# Reviewing a nanobody design against a bacterial secondary thiamine-phosphate synthase

The starting design was a 116-residue nanobody (VHH), set against a strand and a neighbouring helix of a bacterial secondary thiamine-phosphate synthase enzyme. Every structure and effect described here was computed, not measured.

Target sequence: MKVLHQFITVSTRGKRTYEITQAIQGVVRQSLVRTGVVTVFIRHTSASLVTYENVDPTAREDLHAYFERAVPEGDPNLVHTTEGSDDSTGHLRAALTRTSETFPIVCGSLTLGTWQGIFVFEHRKTAHSRVVDITAIGI

Starting design: QVQLQESGGGLVQPGGSLRLSCAASGDIRNINEMGWYRQSPGKQRELVATIYTEGVTRHVYSVKGRFTISRENAKNAWYLQMNSLKPEDTGVYYCHAENKGGRESWGQGTQVTVSS

Folding the sequences together gives this model.
């Protein structure tokens, strides 16, 4: 049984997606795991993970535009306001997406589809440093 | 062909800091992954840190909070800031680059020694 744990840091500069696929593939490659899983966990409550289309950037533009409409800043029904106008909406957007993902490792590789990428989805409008834990485990 | 040249190694006391630099030349247009590896006496070469496009970095856990990798695209250079150095950080540090096709390039190595 092999186990490798590393972490990824993403320097975000506003609400968008930041692809981390290549970094995760790096952990899997260095783990020497042939068959197993890789887990991805983001250590934040106002950024999240999505597995999404990664060929045409307009797909991720549409994702961003949807969340701006679905979870708008300045909603008078939101009462958590002490940490800025995008903090409560950031938490809600993270709750609607993923905090962790698990991907198969088969024949030493991630089994992503041709058009799949793995992204940090930043929900705050200012710069942040986001930490993602990656653990590969298997045989 | 890509040529990599390290600098900034040396002798430092525990708790001290060093900044390693790597300068790249040659056919650098397709480099999409840049990093630092180290080899301690009697051990295999291991990853220390890697930097990708868009501000994504990857580190081994043993250097979390102590080492920071950065890049300066205008100079085709990347750096490893090493703080709070420990004797176990002693080793030869190699800069590393990988292009989109998976071809790797390595520097010659620079010695880092942490002892009192």
């Amino acid at each position: 049984m092999k186990v490798l744990h590393q972490f990824i840091t993403v320097s975000t500069r506003g609400k968008r997606t930041y692809e981390i696929t290549q970094a995760i593939q790096g952990v899997v490659r260095q783990s020497l795991v042939r068959t197993g899983v890789v887990t991805v966990f983001i250590r934040h409550t106002s950024a999240s993970l999505v597995t999404y289309e990664n060929v045409d950037p307009t797909a991720r533009e549409d994702l961003h535009a949807y969340f701006e409409r679905a979870v708008p800043e300045g909603d008078p029904n939101l009462v958590h306001t002490t940490e800025g106008s995008d903090d409560s909406t950031g938490h809600l957007r993270a709750a609607l997406t993923r905090t962790s993902e698990t991907f198969p490792i088969v024949c030493g590789s991630l089994t992503l589809g041709t058009w799949q990428g793995i992204f940090v989805f930043e929900h705050r409008k200012t710069a942040h440093s986001r930490v993602v834990d990656i653990t590969a485990i298997g045989i | 062909q890509v040529q990599l040249q390290e600098s900034g190694g040396g002798l430092v006391q525990p708790g001290g800091s060093l900044r390693l630099s790597c300068a790249a030349s040659g056919d650098i247009r397709n480099i999409n992954e840049m990093g630092w590896y180290r080899q301690s006496p009697g051990k295999q070469r291991e990853l220390v840190a890697t930097i990708y496009t868009e501000g994504v970095t990857r580190h081994v856990y043993s250097v979390k909070g102590r080492f920071t990798i950065s890049r300066e695209n205008a100079k085709n250079a990347w750096y490893l800031q090493m703080n709070s150095l420990k004797p176990e950080d002693t080793g030869v540090y190699y800069c590393h680059a990988e292009n989109k096709g998976g071809r790797e390039s390595w520097g010659q190595g620079t010695q880092v020694t942490v002892s009192s």

Numbering runs sequentially along each chain and follows no antibody scheme. In the binder's CDR2, Thr57 and His59 paired backbone to backbone with Thr9 and Phe7 of the target strand, while Val56 touched target Val10 and Ile20. Binder Tyr52 lay on Gln22 and Ala23 of the target helix, and binder Arg58 hydrogen-bonded to target Gln6 and Gln30. In CDR1, Glu33 formed a salt bridge with target Arg29. Framework Tyr37 and Leu47 met target Gln30, and framework Tyr61 and Lys64 rested on target Phe7.

## Round 1: Val56→Ile and Thr57→Arg

When Val56→Ile and Thr57→Arg were introduced, the predicted complex was tighter. The larger Ile56 kept valine's contacts with target Val10 and Ile20. Arg57 preserved the backbone bond to target Thr9 and added a hydrogen bond to target Ser11. Either the added hydrophobic bulk or the new bond may have helped, and both replacements were carried forward.

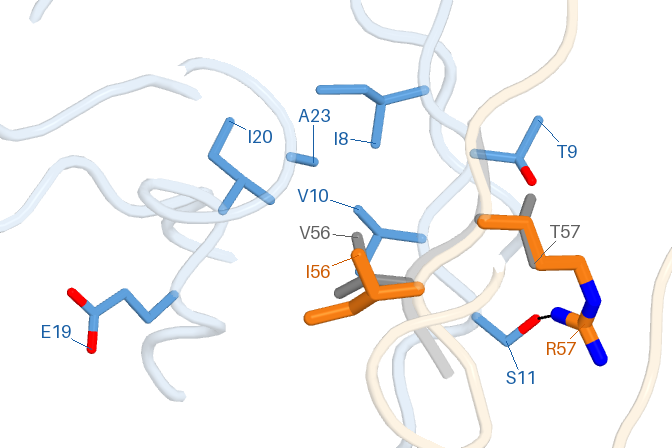
Val56→Ile and Thr57→Arg, with old side chains gray, new ones orange, and target residues including Thr9, Val10, Ser11 and Ile20 blue. Here and below, any dashes link polar atoms that lie close in one sampled model; the discussion ignores those that don't recur across predictions.

## Round 2: Arg57→Thr and Arg58→Leu

My guess from the prediction was that Arg57→Thr with Arg58→Leu weakened binding. Thr57 gave up the bond to target Ser11. Leu58 lay against target Gln6 and Ile8, but its nonpolar side chain could not reproduce arginine's hydrogen bonds to Gln6 and Gln30. Binder Tyr37 also lost target Gln30, and binder His59 left target Phe7. Neither replacement was kept.

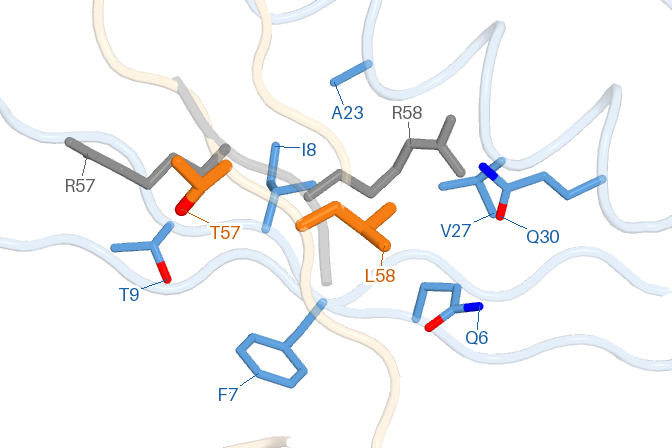
Arg57→Thr and Arg58→Leu beside target Gln6, Ile8, Thr9 and Gln30.

## Round 3: Arg58→Ser

Arg58→Ser against this target: strongly unfavorable in the prediction. Serine still hydrogen-bonded to target Gln6 but no longer reached Gly26 or Gln30 on the target helix. Binder Thr50 replaced Tyr37 as a partner for that Gln30, and binder Ile56 lost target Val10. This lone replacement suggested that a short polar group could not stand in for one spanning strand and helix. Arg58 stayed.

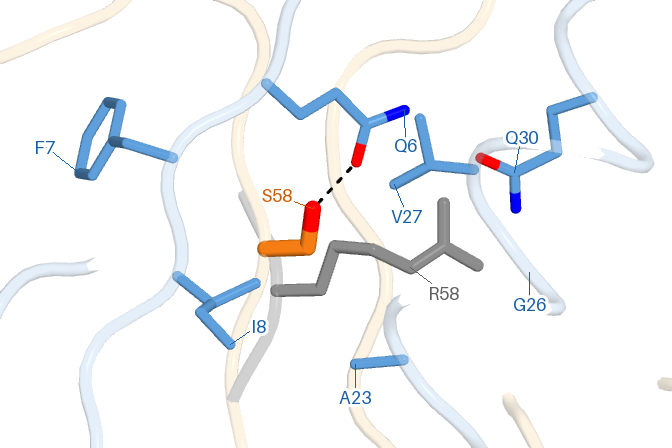
Arg58→Ser with target Gln6, Gly26 and Gln30.

## Round 4: Tyr52→Ile and Arg58→Leu

The complex with the binder bearing Tyr52→Ile and Arg58→Leu was predicted to be far looser than with the running best. The variant could not be placed reliably, so its contacts were unknown. It lacked both the ring that had covered target Gln22 and Ala23 and the arginine linking target Gln6 and Gln30, and either loss could have mattered. The pair was dropped.

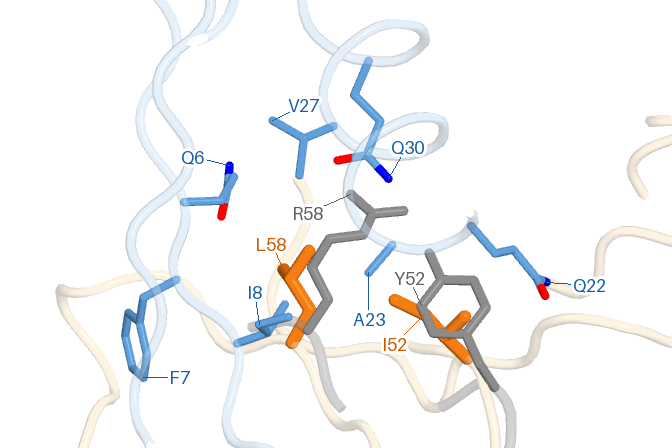
Tyr52→Ile and Arg58→Leu near target Gln6, Gln22, Ala23 and Gln30.

## Round 5: Glu33→Lys and Arg58→Phe

From what the model said, Glu33→Lys with Arg58→Phe likely diminished binding greatly. No dependable arrangement emerged. Lysine put a positive charge where glutamate had paired with target Arg29, and phenylalanine offered no side-chain hydrogen bonds to the target glutamines. Both were plausible costs, though they could not be separated. The running best stood.

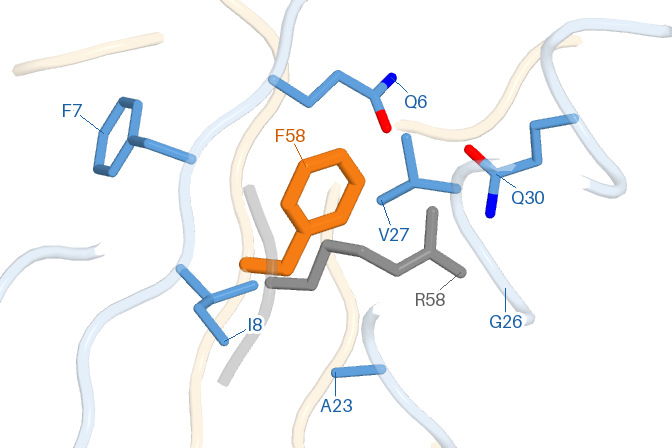
Arg58→Phe among target Gln6, Ile8, Val27 and Gln30.

## Round 6: Tyr52→Phe and Gly55→Lys

When Tyr52→Phe and Gly55→Lys were introduced, the modelled complex was much weaker, and its geometry was uncertain. Phenylalanine kept the ring that had lain on target Gln22 and Ala23, losing only the hydroxyl. Lysine added a long, charged side chain where the CDR2 backbone had bonded to target Ser11. That was the bigger chemical change, but neither was tested alone, and neither was retained.

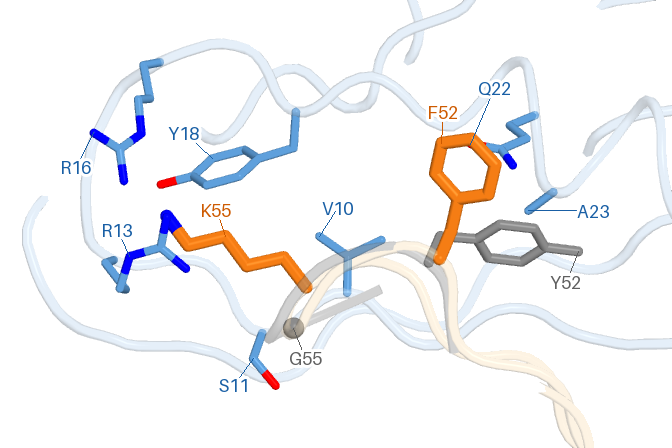
Tyr52→Phe and Gly55→Lys, laid onto the earlier design's pose, with target Ser11, Tyr18, Gln22 and Ala23.

## Round 7: Gly55→Tyr

My reading of the prediction was that Gly55→Tyr weakened binding sharply. Glycine had paired with the backbone of target Ser11, whereas the variant had no trustworthy placement to inspect. Glycine allows backbone shapes that other residues resist, which may have suited this part of CDR2, but no contacts were available to confirm that. Gly55 remained.

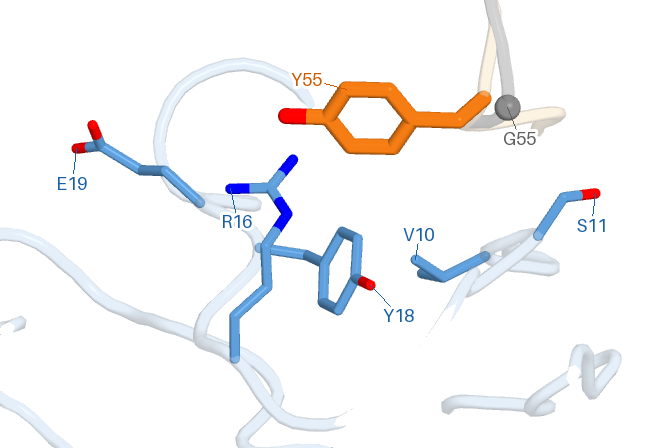
Gly55→Tyr beside target Ser11, Tyr18 and Glu19.

## Round 8: Arg57→Tyr and His59→Asn

For Arg57→Tyr with His59→Asn, the computed verdict was strongly unfavorable. The binder's position was left unresolved. Both original residues had paired with the target strand, with Arg57 also bonding to target Ser11 and His59 lying against target Phe7. Small, polar asparagine may have covered that ring poorly, although tyrosine could equally have been responsible. Both were discarded.

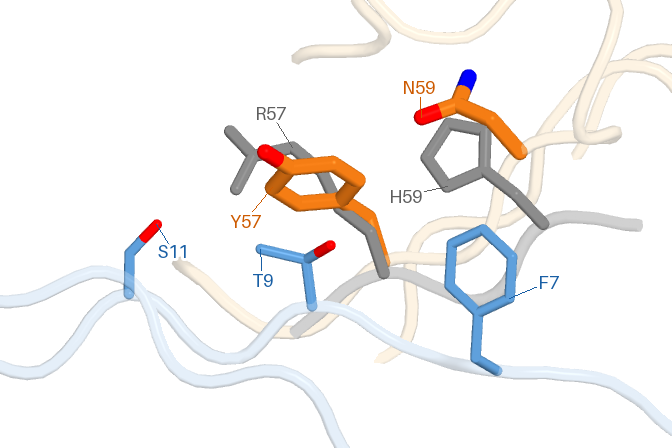
Arg57→Tyr and His59→Asn along target Phe7, Thr9 and Ser11.

## Round 9: His59→Met

The complex with the binder bearing His59→Met was predicted to be tighter than with the running best. Like histidine, methionine bonded to the backbone of target Phe7 and packed against that residue. Its flexible, nonpolar side chain may have fitted the aromatic ring better. Elsewhere, binder Arg58 gained contact with target Val27, and binder Lys64 no longer sat near the like-charged target Arg43, although binder Leu47 lost target Gln30. Met59 joined the running best.

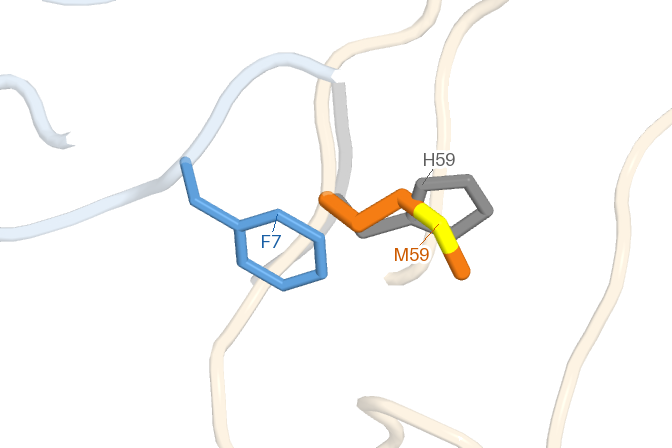
His59→Met next to target Phe7.

## Round 10: Arg58→His

According to the model, Arg58→His likely reduced binding by a wide margin. Histidine kept the bond to target Gln6 and touched Ile8, but lost Ala23, Gly26, Val27 and Gln30 on the target helix. The bonds from binder Tyr37 to target Gln30 and from binder Met59 to target Phe7 also disappeared. Like serine, histidine seemed too short to bridge the site, and it was not adopted.

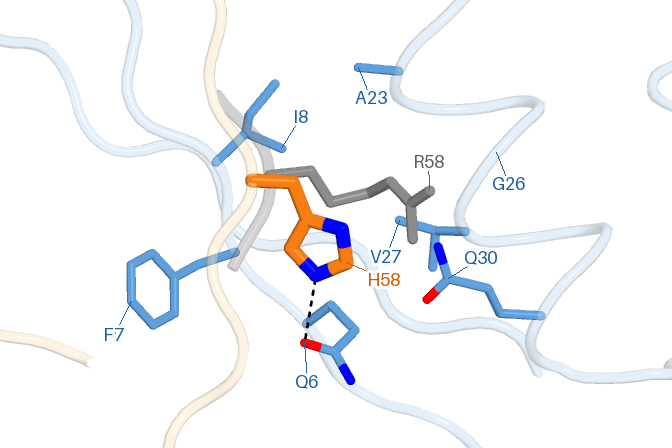
Arg58→His with target Gln6, Ile8, Ala23 and Gln30.

## Round 11: Tyr52→Pro

When Tyr52→Pro was introduced, the computed complex was far weaker, with no reliable binding orientation. Proline removed the broad ring that had rested on target Gln22 and Ala23. It also restricts the backbone and lacks an amide hydrogen, so a distorted CDR2 was another possible cause. Tyr52 was kept.

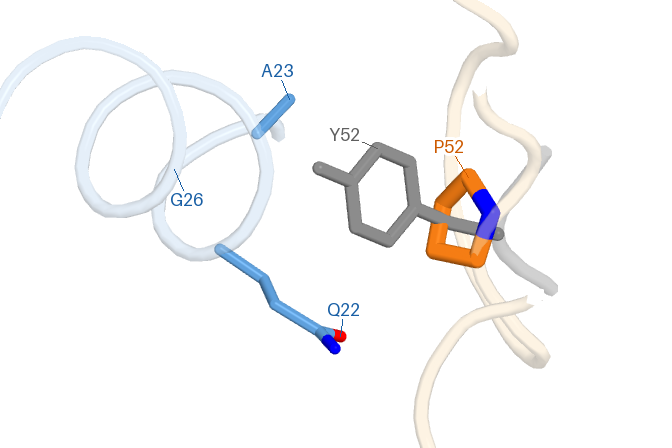
Tyr52→Pro, superimposed on the earlier design's pose, with target Gln22, Ala23 and Gly26.

## Round 12: Gly55→Tyr and Arg58→Met

My guess from the model was that Gly55→Tyr with Arg58→Met greatly weakened binding. Here Tyr55 kept the backbone bond to target Ser11, packed against Ser11 and Tyr18, and bonded to the backbone of target Glu19, so a large residue could be accommodated. Met58 touched target Gln6, Ile8 and Val27 but made neither of arginine's hydrogen bonds. Since Tyr55 had also fared badly alone, methionine could not take all the blame. Neither went forward.

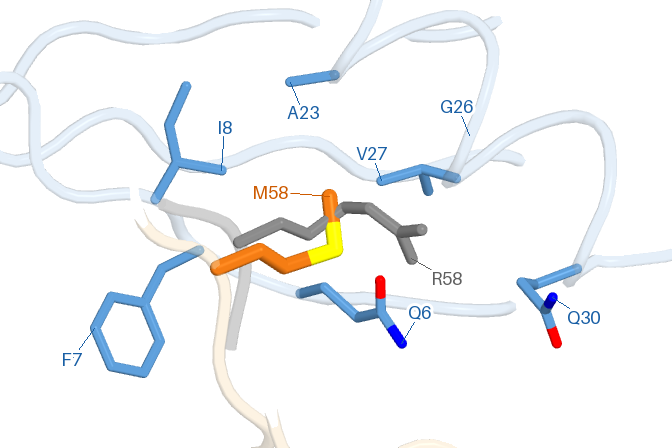
Arg58→Met near target Gln6, Ile8 and Val27.

## Round 13: Glu33→Ser and Arg58→Leu

Glu33→Ser with Arg58→Leu against the target: highly unfavorable, as modelled. Glu33 by then only grazed target Gln22 and Arg29, and serine made no consistent contact. Leu58 touched only target Ile8, abandoning both glutamine bonds, while binder Tyr37 again lost target Gln30. The pattern resembled earlier losses at position 58, though serine may have contributed. The running best was unchanged.

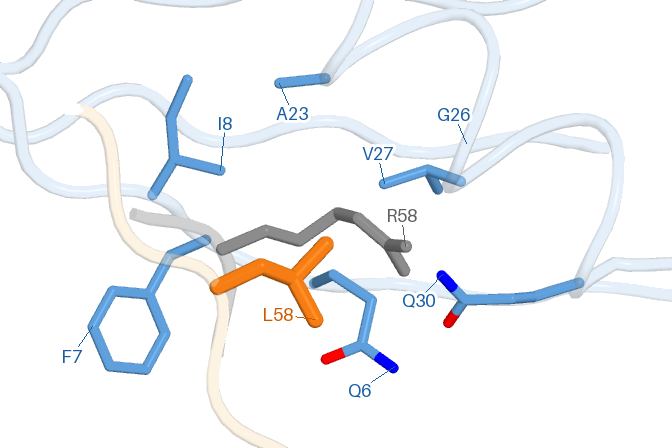
Arg58→Leu beside target Gln6, Ile8 and Gln30.

## Round 14: Glu54→Asn and Arg57→Ile

The complex with the binder bearing Glu54→Asn and Arg57→Ile was expected to be tighter than with the running best. In CDR2, position 54 traded a marginal contact with target Ser11 for one with target Glu19. Ile57 kept the backbone bond to target Thr9 but lost arginine's bond to Ser11, which binder Gly55 also released. Binder Ile56 exchanged target Val10 for Ile8, and binder Arg58 reached Ile8 too.

Isoleucine's preference for strands may have helped, as may removing a negative charge near target Glu19; the contacts did not settle it. Both replacements were carried forward.

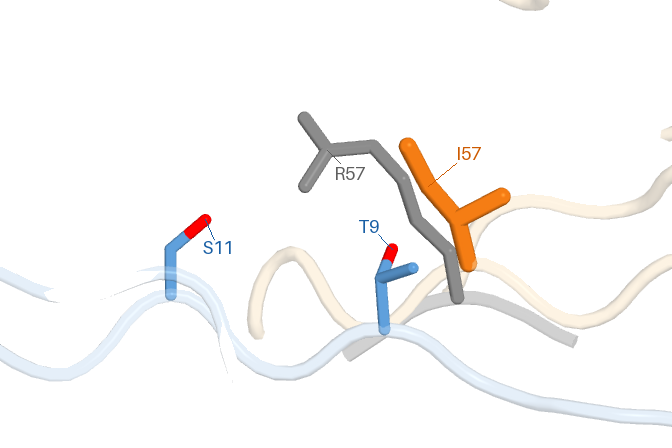
Arg57→Ile with target Thr9 and Ser11.

## Round 15: Ile57→Val and Arg58→Lys

From what the model said, Ile57→Val with Arg58→Lys likely diminished binding severely. Val57 retained the backbone bond to target Thr9. Lys58 lay against target Gln6 and Ile8 without hydrogen-bonding to Gln6 or Gln30. New contacts from binder Glu33 to target Gln22 and binder Leu47 to target Gln6 did not compensate. Positive charge alone apparently could not replace arginine's branched hydrogen-bonding tip, although valine's share was not isolated. Both were rejected.

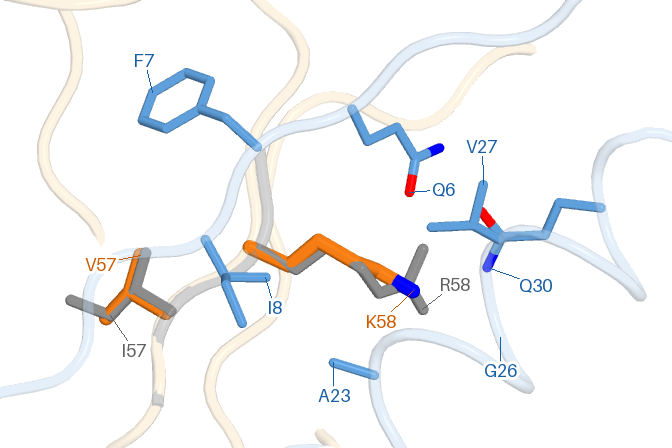
Ile57→Val and Arg58→Lys with target Gln6, Ile8 and Gln30.

## The design with Glu54→Asn, Val56→Ile, Thr57→Ile and His59→Met

The overall best came from round 14: QVQLQESGGGLVQPGGSLRLSCAASGDIRNINEMGWYRQSPGKQRELVATIYTNGIIRMVYSVKGRFTISRENAKNAWYLQMNSLKPEDTGVYYCHAENKGGRESWGQGTQVTVSS

Its predicted binding was far better than that of the starting design, and its interface was modelled with confidence. Binder Asn32 hydrogen-bonded to target Gln22, and the salt bridge to target Arg29 now came from Glu98 in CDR3.

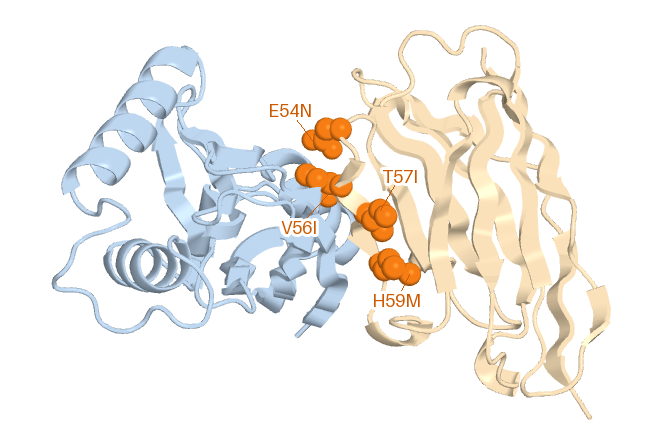
The whole final complex, with the target pale blue, the binder pale orange, and side chains that differ from the start as orange spheres.

## What this target wants from a binder

The predictions favored a CDR2 that paired its backbone with target Phe7 and Thr9 while reaching across to the helix. Binder Arg58 was central, linking target Gln6 and Gln30 with support from framework Tyr37. Around it, the best design used nonpolar side chains: Ile56 against target Ile8 and Ile20, Ile57 along the strand, and Met59 on target Phe7. Of these, only methionine's benefit was isolated. Tyrosine at binder position 52, over target Gln22 and Ala23, and glycine at 55 were also preferred.

The predictions argued against proline at 52, bulky residues at 55, and every tested design that exchanged Arg58 for a shorter, hydrophobic or merely positive side chain.